# Substitutions in a minibinder against a HEPN domain protein

The surface covered by this binder consisted of two helical stretches and the loop between them, on a HEPN domain-containing protein from Nitrososphaerota. It offered a methionine, a leucine and isoleucines for nonpolar packing, mixed with serines and charged side chains.

Target sequence: MAKTIDPKKASGYVTKAENSLMMAKIALEKEAYDSAVMSSVHSSINALDALTTSEIGRRSSGQHPDVLSLIMGILTKEEHDIISKQFSTLLGMKNQSEYQPDLMSLKDAENAIKWAERILKMVKSKLKI

Starting binder, 63 residues: SVEERARRFVEYFREYRREKGEKGLAEESDRAAEEFLRIYEEYGLDEQVELVRRLAAEEAAAQ

In silico complex, binder last:
């Protein structure tokens, strides 16, 4: 797994995060709530990878909880506390969607999109884009 | 900069440790900090780890 990456590659992760969030909103419109949740999670993974790629030249590449450790020195304590809660909740929803037959609700999908939007907005702000 | 990130790390865990210590859980904070540093080592951020440890030691000596 390639953990080191050229910081200039962060823009690709931002684009992927934006595209995934767009797909999450389309999935919500189509009442495909599990897909909306999964796309929101993928958006957030890519957003945080953009942040670590840009700031420290590293990416988690499939070890998604590691990103919360990597962003520690990039964010203030208040920002980190908020992002950690939102991202951890999204990862939990991904697990539920992947391993349980029960479908995600409209509320689940709406919350996932809301949290993915907030994470992406914070990342863009830190990257000054 | 690596220096800025190391200072933020130390500041974060100083406050986190204070909050946890008010609940008698300061050891939990110390374990979390070491786990974060272990992850940094796995990602090849050894300079950042060394700076974090140096800054933490400097804070302790100044108190």
């Amino acid at each position: 797994m390639a953990k080191t990456i050229d910081p200039k590659k962060a823009s690709g992760y931002v684009t992927k995060a934006e595209n995934s969030l767009m797909m999450a909103k389309i999935a919500l419109e189509k009442e495909a709530y599990d897909s909306a949740v999964m796309s929101s999670v993928h958006s957030s993974i890519n957003a945080l990878d953009a942040l670590t790629t840009s700031e420290i030249g590293r990416r988690s590449s499939g070890q998604h909880p590691d990103v919360l450790s990597l962003i520690m020195g990039i964010l203030t304590k208040e920002e980190h506390d908020i992002i950690s809660k939102q991202f951890s909740t999204l990862l939990g929803m991904k697990n539920q969607s992947e391993y349980q037959p029960d479908l995600m609700s409209l509320k689940d999908a709406e919350n996932a999109i809301k949290w993915a939007e907030r994470i992406l907005k914070m990342v863009k702000s830190k990257l000054k884009i | 900069s690596v220096e800025e990130r190391a200072r933020r790390f130390v500041e974060y865990f100083r406050e986190y440790r204070r909050e946890k210590g008010e609940k008698g859980l300061a050891e939990e904070s110390d374990r979390a900090a070491e786990e974060f540093l272990r992850i940094y080592e796995e990602y090849g951020l050894d300079e950042q780890v060394e700076l974090v440890r140096r800054l933490a030691a400097e804070e302790a000596a100044a108190q």

The binder's first helix ran across target Met72, Gly73 and Lys77. Its second helix covered target Asp66, Ser69 and Leu70, and the loop after it met target Arg58. Each trial was compared with the baseline, meaning the best design up to that point. All gains, losses and ties below, like the structures themselves, were computed rather than measured.

## Trial 1: Tyr43 to Gln

Changing Tyr43 to Gln, at the end of the binder's second helix, was expected to hurt binding badly. The tyrosine had rested against target Lys3, Arg58, Ser60, Asp66 and Leu70, and hydrogen-bonded to that aspartate. Glutamine can form hydrogen bonds but lacks the broad ring, so lost packing was a plausible cause, although the variant could not be placed reliably on the target.

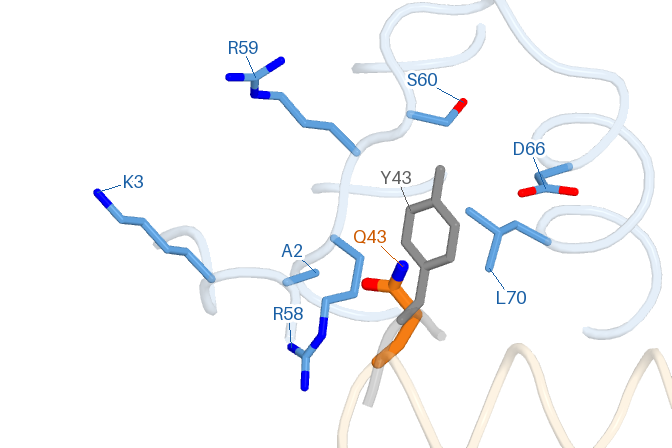
Tyr43 to Gln, with the old side chain in gray, the new one in orange, and target residues including Arg58, Asp66 and Leu70 in blue. The close-ups each come from a single predicted structure, whose polar contacts are dashed; some don't hold up in repeat predictions, and the text doesn't count them.

## Trial 2: Leu45 to Val

With Leu45 changed to Val in the loop after the second helix, the design was predicted to bind far worse. Leucine had leaned on target Arg58, and no dependable complex emerged for valine. Its shorter, beta-branched side chain may have lacked the reach or strained the loop.

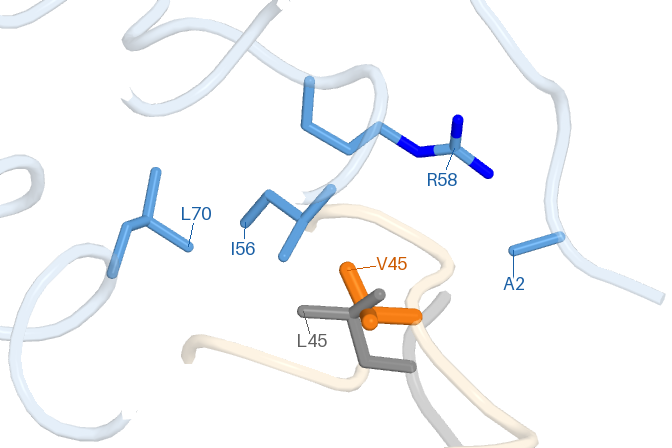
Leu45 to Val, near target Ile56, Arg58 and Leu70.

## Trial 3: Glu19 to Lys and Tyr43 to Trp

Pairing Glu19 to Lys with Tyr43 to Trp was far inferior by the score. Glu19, on the binder's first helix, had formed a salt bridge with target Lys77, which a lysine would tend to repel. Tryptophan may also have fitted the tyrosine's site poorly. The binding mode was uncertain, and neither substitution could be blamed alone.

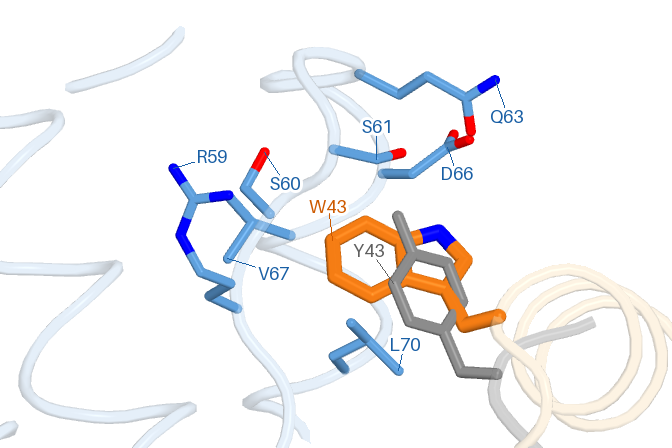
Tyr43 to Trp, with target Ser60, Gln63, Asp66 and Leu70.

## Trial 4: Phe36 to Val and Tyr40 to Met

Phe36 to Val and Tyr40 to Met, both in the second helix, were together expected to help greatly. Valine kept the phenylalanine's contacts with target Ser69 and Met72. The tyrosine had touched target Ser69 and Leu70 and hydrogen-bonded to the serine's backbone, whereas methionine lay against target Met72.

Elsewhere, binder Tyr43 and Gln48 gained hydrogen bonds to the backbones of target Ser61 and Met72, respectively. Binder Leu45 reached target Ile56, while binder Tyr43 stopped packing against target Arg58. Removing two bulky rings may have let the helix settle better, but the credit belonged to the pair, which entered the baseline together.

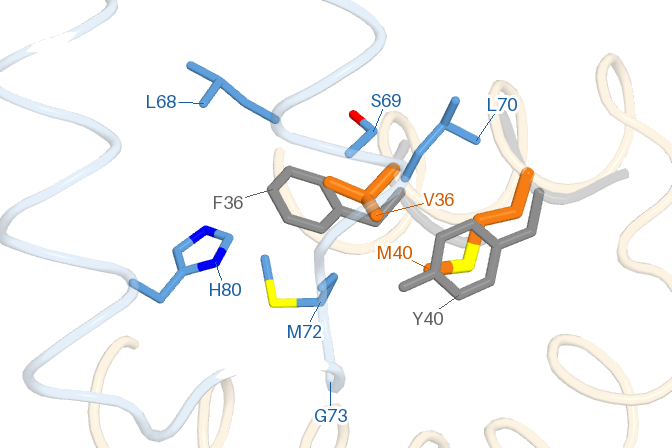
Phe36 to Val and Tyr40 to Met, facing target Ser69, Leu70 and Met72.

## Trial 5: Tyr43 to His

The Tyr43 to His variant was predicted to bind much worse than the new baseline. Histidine still touched target Asp66 and Leu70, and its backbone still bonded to target Arg58. It lost the packing with target Lys3 and Ser60 and the hydrogen bonds to target Ser61 and Asp66, suggesting that the smaller ring could not span the site.

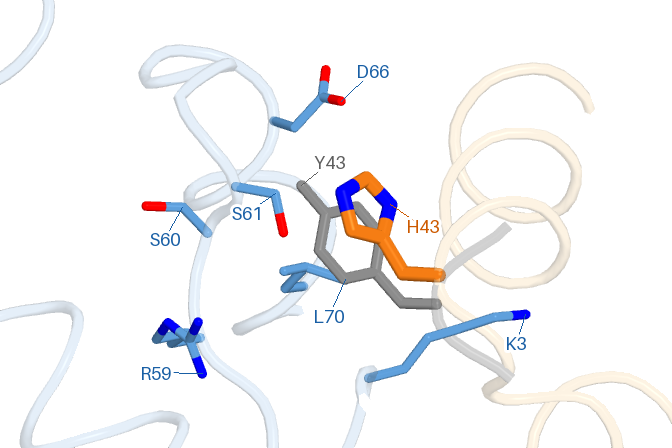
Tyr43 to His, among target Lys3, Ser60, Ser61, Asp66 and Leu70.

## Trial 6: Val36 to Thr and Tyr43 to Met

By the score, Val36 to Thr with Tyr43 to Met was greatly inferior. There was no trustworthy bound structure to inspect. Threonine added a hydroxyl where valine had met target Ser69 and Met72, and methionine lacked tyrosine's ring and hydrogen-bond donor, so either could have contributed.

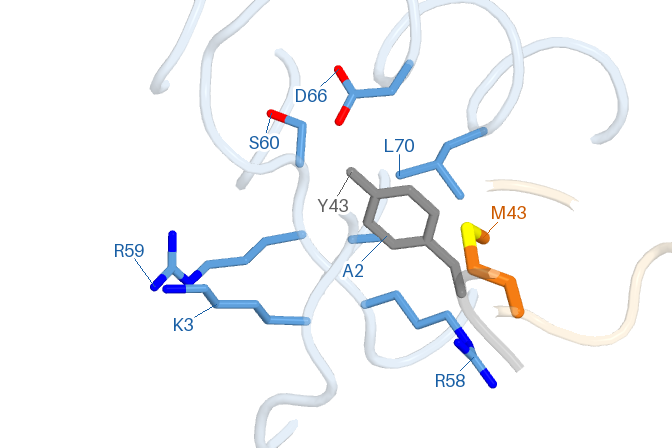
Tyr43 to Met, beside target Lys3, Arg58, Asp66 and Leu70.

## Trial 7: Glu42 to Ala

Changing Glu42 to Ala in the second helix left predicted binding about the same. The glutamate had sat near the like charge of target Asp66, while alanine made no lasting contact. That repulsion apparently cost little, perhaps because water screened it, and the baseline kept Glu42.

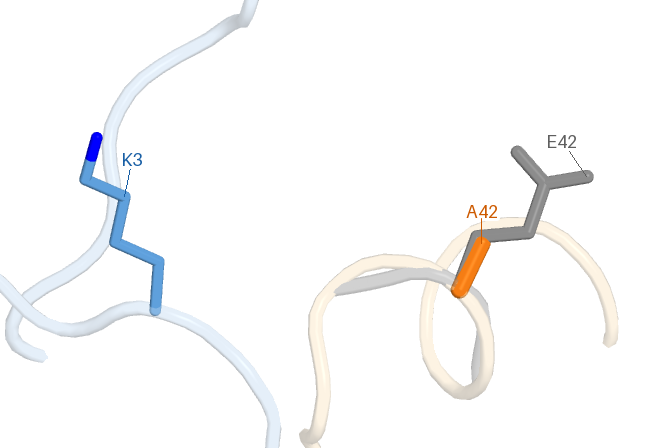
Glu42 to Ala, shown with target Lys3.

## Trial 8: Phe9 to Val

Phe9 to Val, in the first helix, was predicted to bind better and was carried forward. Both side chains touched target Met72. Binder Tyr12 recovered a hydrogen bond to target His80 seen in the starting design, while binder Met40 and Gln48 lost their contacts with target Met72. A smaller hydrophobe may have eased the fit, though this mixed exchange did not clearly explain the gain.

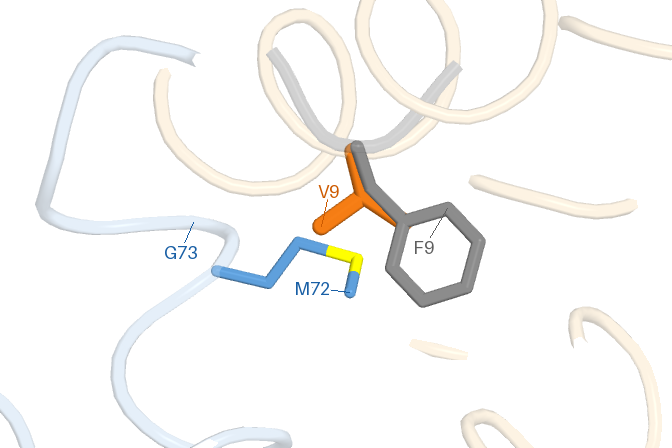
Phe9 to Val, next to target Met72 and Gly73.

## Trial 9: Arg8 to His and Tyr12 to Glu

The first-helix substitutions Arg8 to His and Tyr12 to Glu were expected to hurt severely. Arginine had covered target Gly73 and bonded to the backbone of target Ile74, and tyrosine had spanned target Met72, Lys77 and His80. The variant's position was unresolved, but histidine's shorter reach or the trade of an aromatic face for a charge could have undone this patch.

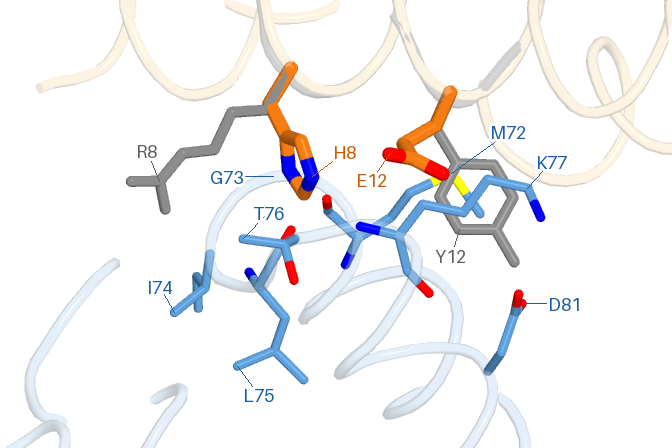
Arg8 to His and Tyr12 to Glu, overlaid on the earlier design's pose near target Met72, Ile74 and Lys77.

## Trial 10: Val9 to Glu and Glu15 to Arg

Combining Val9 to Glu with Glu15 to Arg gave a design predicted to bind far worse. It had no convincing placement, and both changes were suspect. One put a carboxylate where valine had touched the target's nonpolar Met72, and the other put a positive charge where glutamate had adjoined target Lys77.

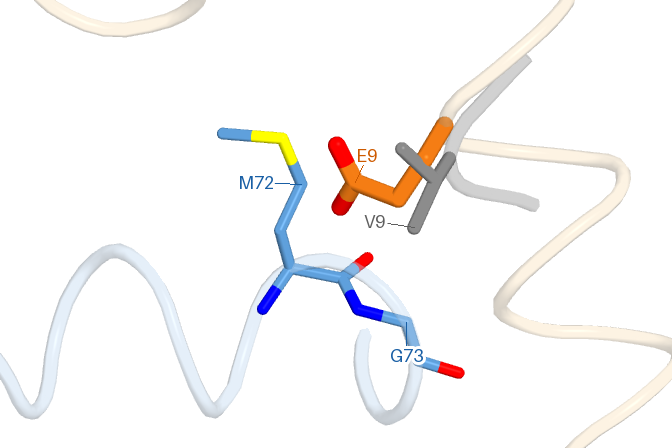
Val9 to Glu, superimposed on the earlier design's pose beside target Met72 and Gly73.

## Trial 11: Tyr43 to Lys and Leu55 to Val

Tyr43 to Lys plus Leu55 to Val proved far inferior by the score. Lysine might in principle pair with target Asp66, but it could not supply a flat ring, and the modelled complex was unreliable. Binder Leu55, in the third helix, had no persistent target contact, so any effect there was probably on the binder's own fold.

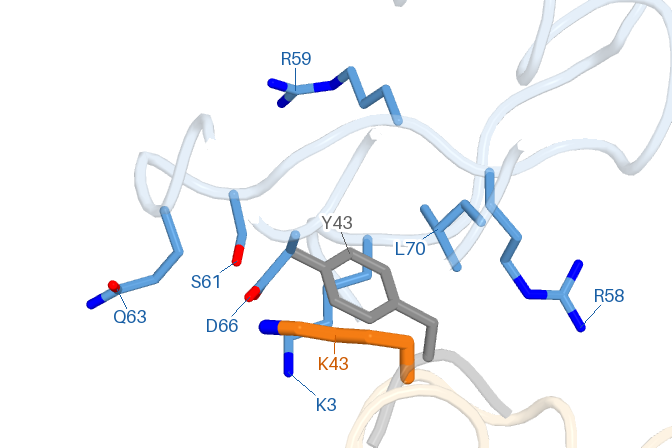
Tyr43 to Lys, laid onto the earlier design's pose with target Arg58, Ser61, Asp66 and Leu70.

## Trial 12: Tyr43 to Glu

On its own, Tyr43 to Glu was expected to hurt a great deal. Glutamate found hydrogen bonds to target Ala2, Ser61 and Gly62 and still touched target Leu70. However, it gave up most of the ring's packing and replaced a hydrogen bond to target Asp66 with a meeting of negative charges. Those costs probably outweighed the new bonds.

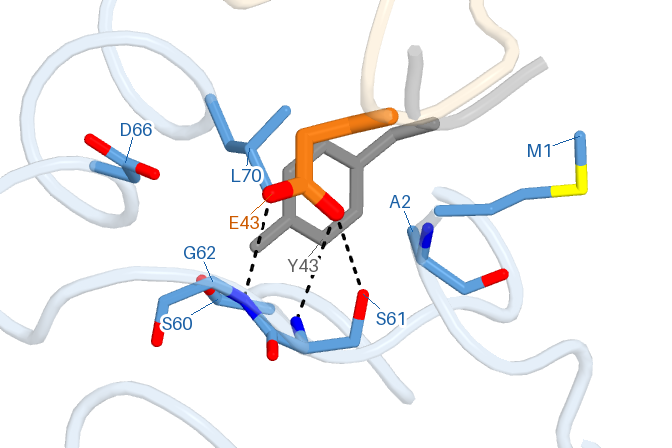
Tyr43 to Glu, among target Ala2, Ser61, Gly62 and Asp66.

## Trial 13: Ala32 to Phe

Ala32 to Phe, in the second helix, was superior by the score and joined the baseline. Alanine had made no regular contact with the target, whereas phenylalanine reached its Met72. The gain plausibly came from covering more of that nonpolar side chain without sacrificing other contacts.

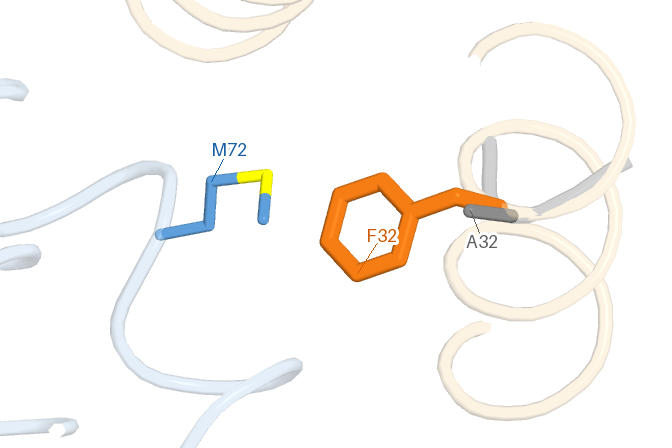
Ala32 to Phe, with target Met72.

## Trial 14: Gly44 to Gln

The loop substitution Gly44 to Gln was roughly neutral by the score and was not kept. The backbone hydrogen bond to target Arg58 survived, and glutamine added a bond to target Thr4, while binder Arg8 came near the like charge of target Lys126. The new bond may have offered little over bonding to water.

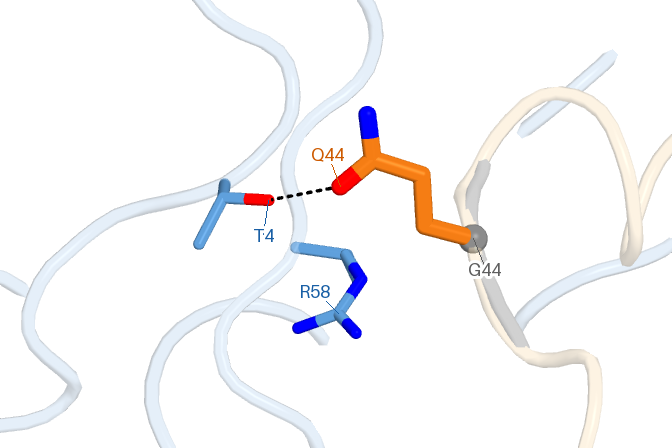
Gly44 to Gln, near target Thr4 and Arg58.

## Trial 15: Tyr16 to Glu and Tyr43 to Ala

A design carrying Tyr16 to Glu and Tyr43 to Ala was predicted to bind much worse. In the first helix, glutamate turned a packing contact with target Lys77 into a salt bridge. Alanine retained only the backbone bond to target Arg58 and contact with target Leu70. Earlier single substitutions made the loss of binder Tyr43 the likelier cause, though this trial did not isolate it.

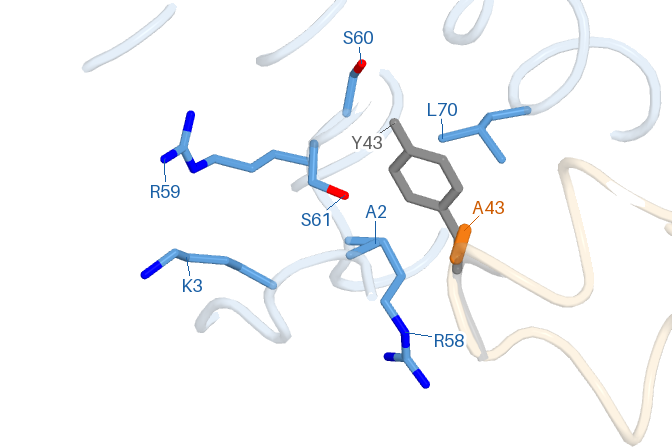
Tyr43 to Ala, with target Lys3, Arg58, Ser60 and Leu70.

## Trial 16: Ile39 to Asn and Tyr43 to Trp

Together, Ile39 to Asn and Tyr43 to Trp were expected to hurt heavily. Asparagine kept the isoleucine's contacts with target Asp66 and Ser69 and added a hydrogen bond to the serine. Tryptophan preserved the bonds to target Arg58 and Asp66, but traded packing with target Lys3, Arg58 and Arg59 for target Met1 and Ala2. These contacts did not readily explain so large a loss.

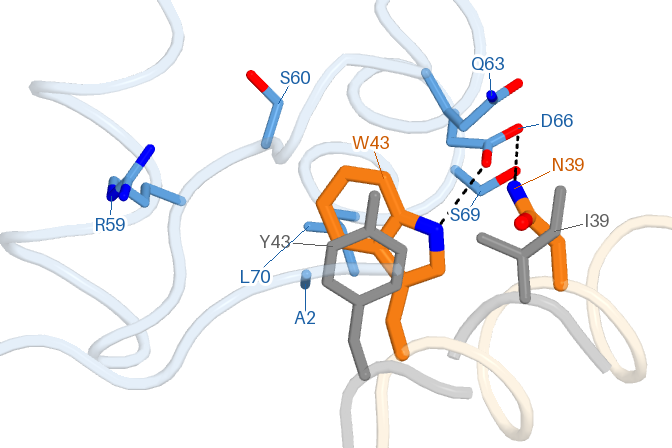
Ile39 to Asn and Tyr43 to Trp, facing target Ala2, Asp66, Ser69 and Leu70.

## Trial 17: Gly44 to Asp

Gly44 to Asp was expected neither to help nor to hurt appreciably, so glycine stayed. The backbone bond to target Arg58 again persisted, although binder Val36 lost its packing with target Ser69 and binder Tyr43 its packing with target Arg58. As with glutamine, the main chain seemed to matter more here than the side chain.

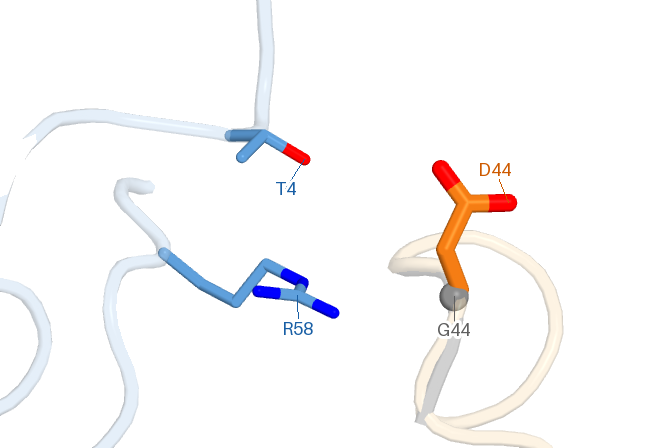
Gly44 to Asp, beside target Thr4 and Arg58.

## The resulting design and what the target wants

The best design combined Phe9 to Val, Ala32 to Phe, Phe36 to Val and Tyr40 to Met. It was predicted to bind far better than the start, with a confidently modelled interface.

Final sequence: SVEERARRVVEYFREYRREKGEKGLAEESDRFAEEVLRIMEEYGLDEQVELVRRLAAEEAAAQ

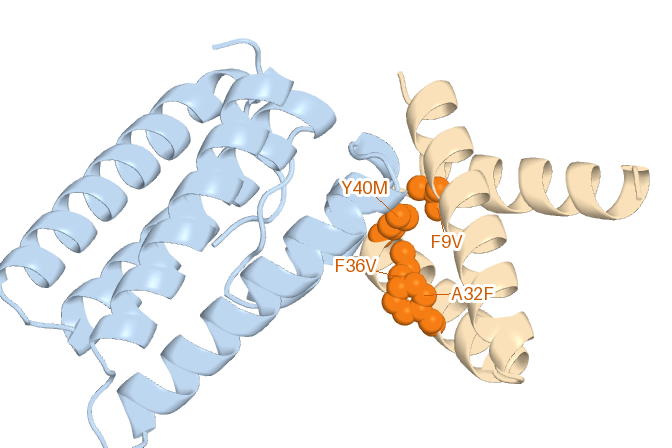
The whole final complex, with the target in pale blue, the binder in pale orange and the side chains that differ from the start as orange spheres.

The predictions favored tyrosine at binder position 43, where it packed against target Lys3, Leu70 and the Arg58 to Ser60 loop while hydrogen-bonding to target Asp66. Every variant that replaced it fared far worse, though only Gln, His and Glu were tested alone. In the adjoining binder loop, position 45 preferred leucine to valine, while position 44 tolerated Gln or Asp. Removing the charge at binder position 42 made little difference.

Around target Met72, the predictions favored nonpolar side chains sized to their positions: valine at binder positions 9 and 36 and phenylalanine at 32, alongside binder Tyr12 and Phe13. Binder Val36 was only shown to help together with Met40, which had no steady target contact in the final model.

The best-scoring binder also kept Arg8 bonded to the backbone of target Ile74, and its own Glu15, Tyr16 and Glu19 around target Lys77. On the weaker evidence of paired substitutions, the predictions argued against polar or charged replacements facing target Met72 and against positive charges beside target Lys77.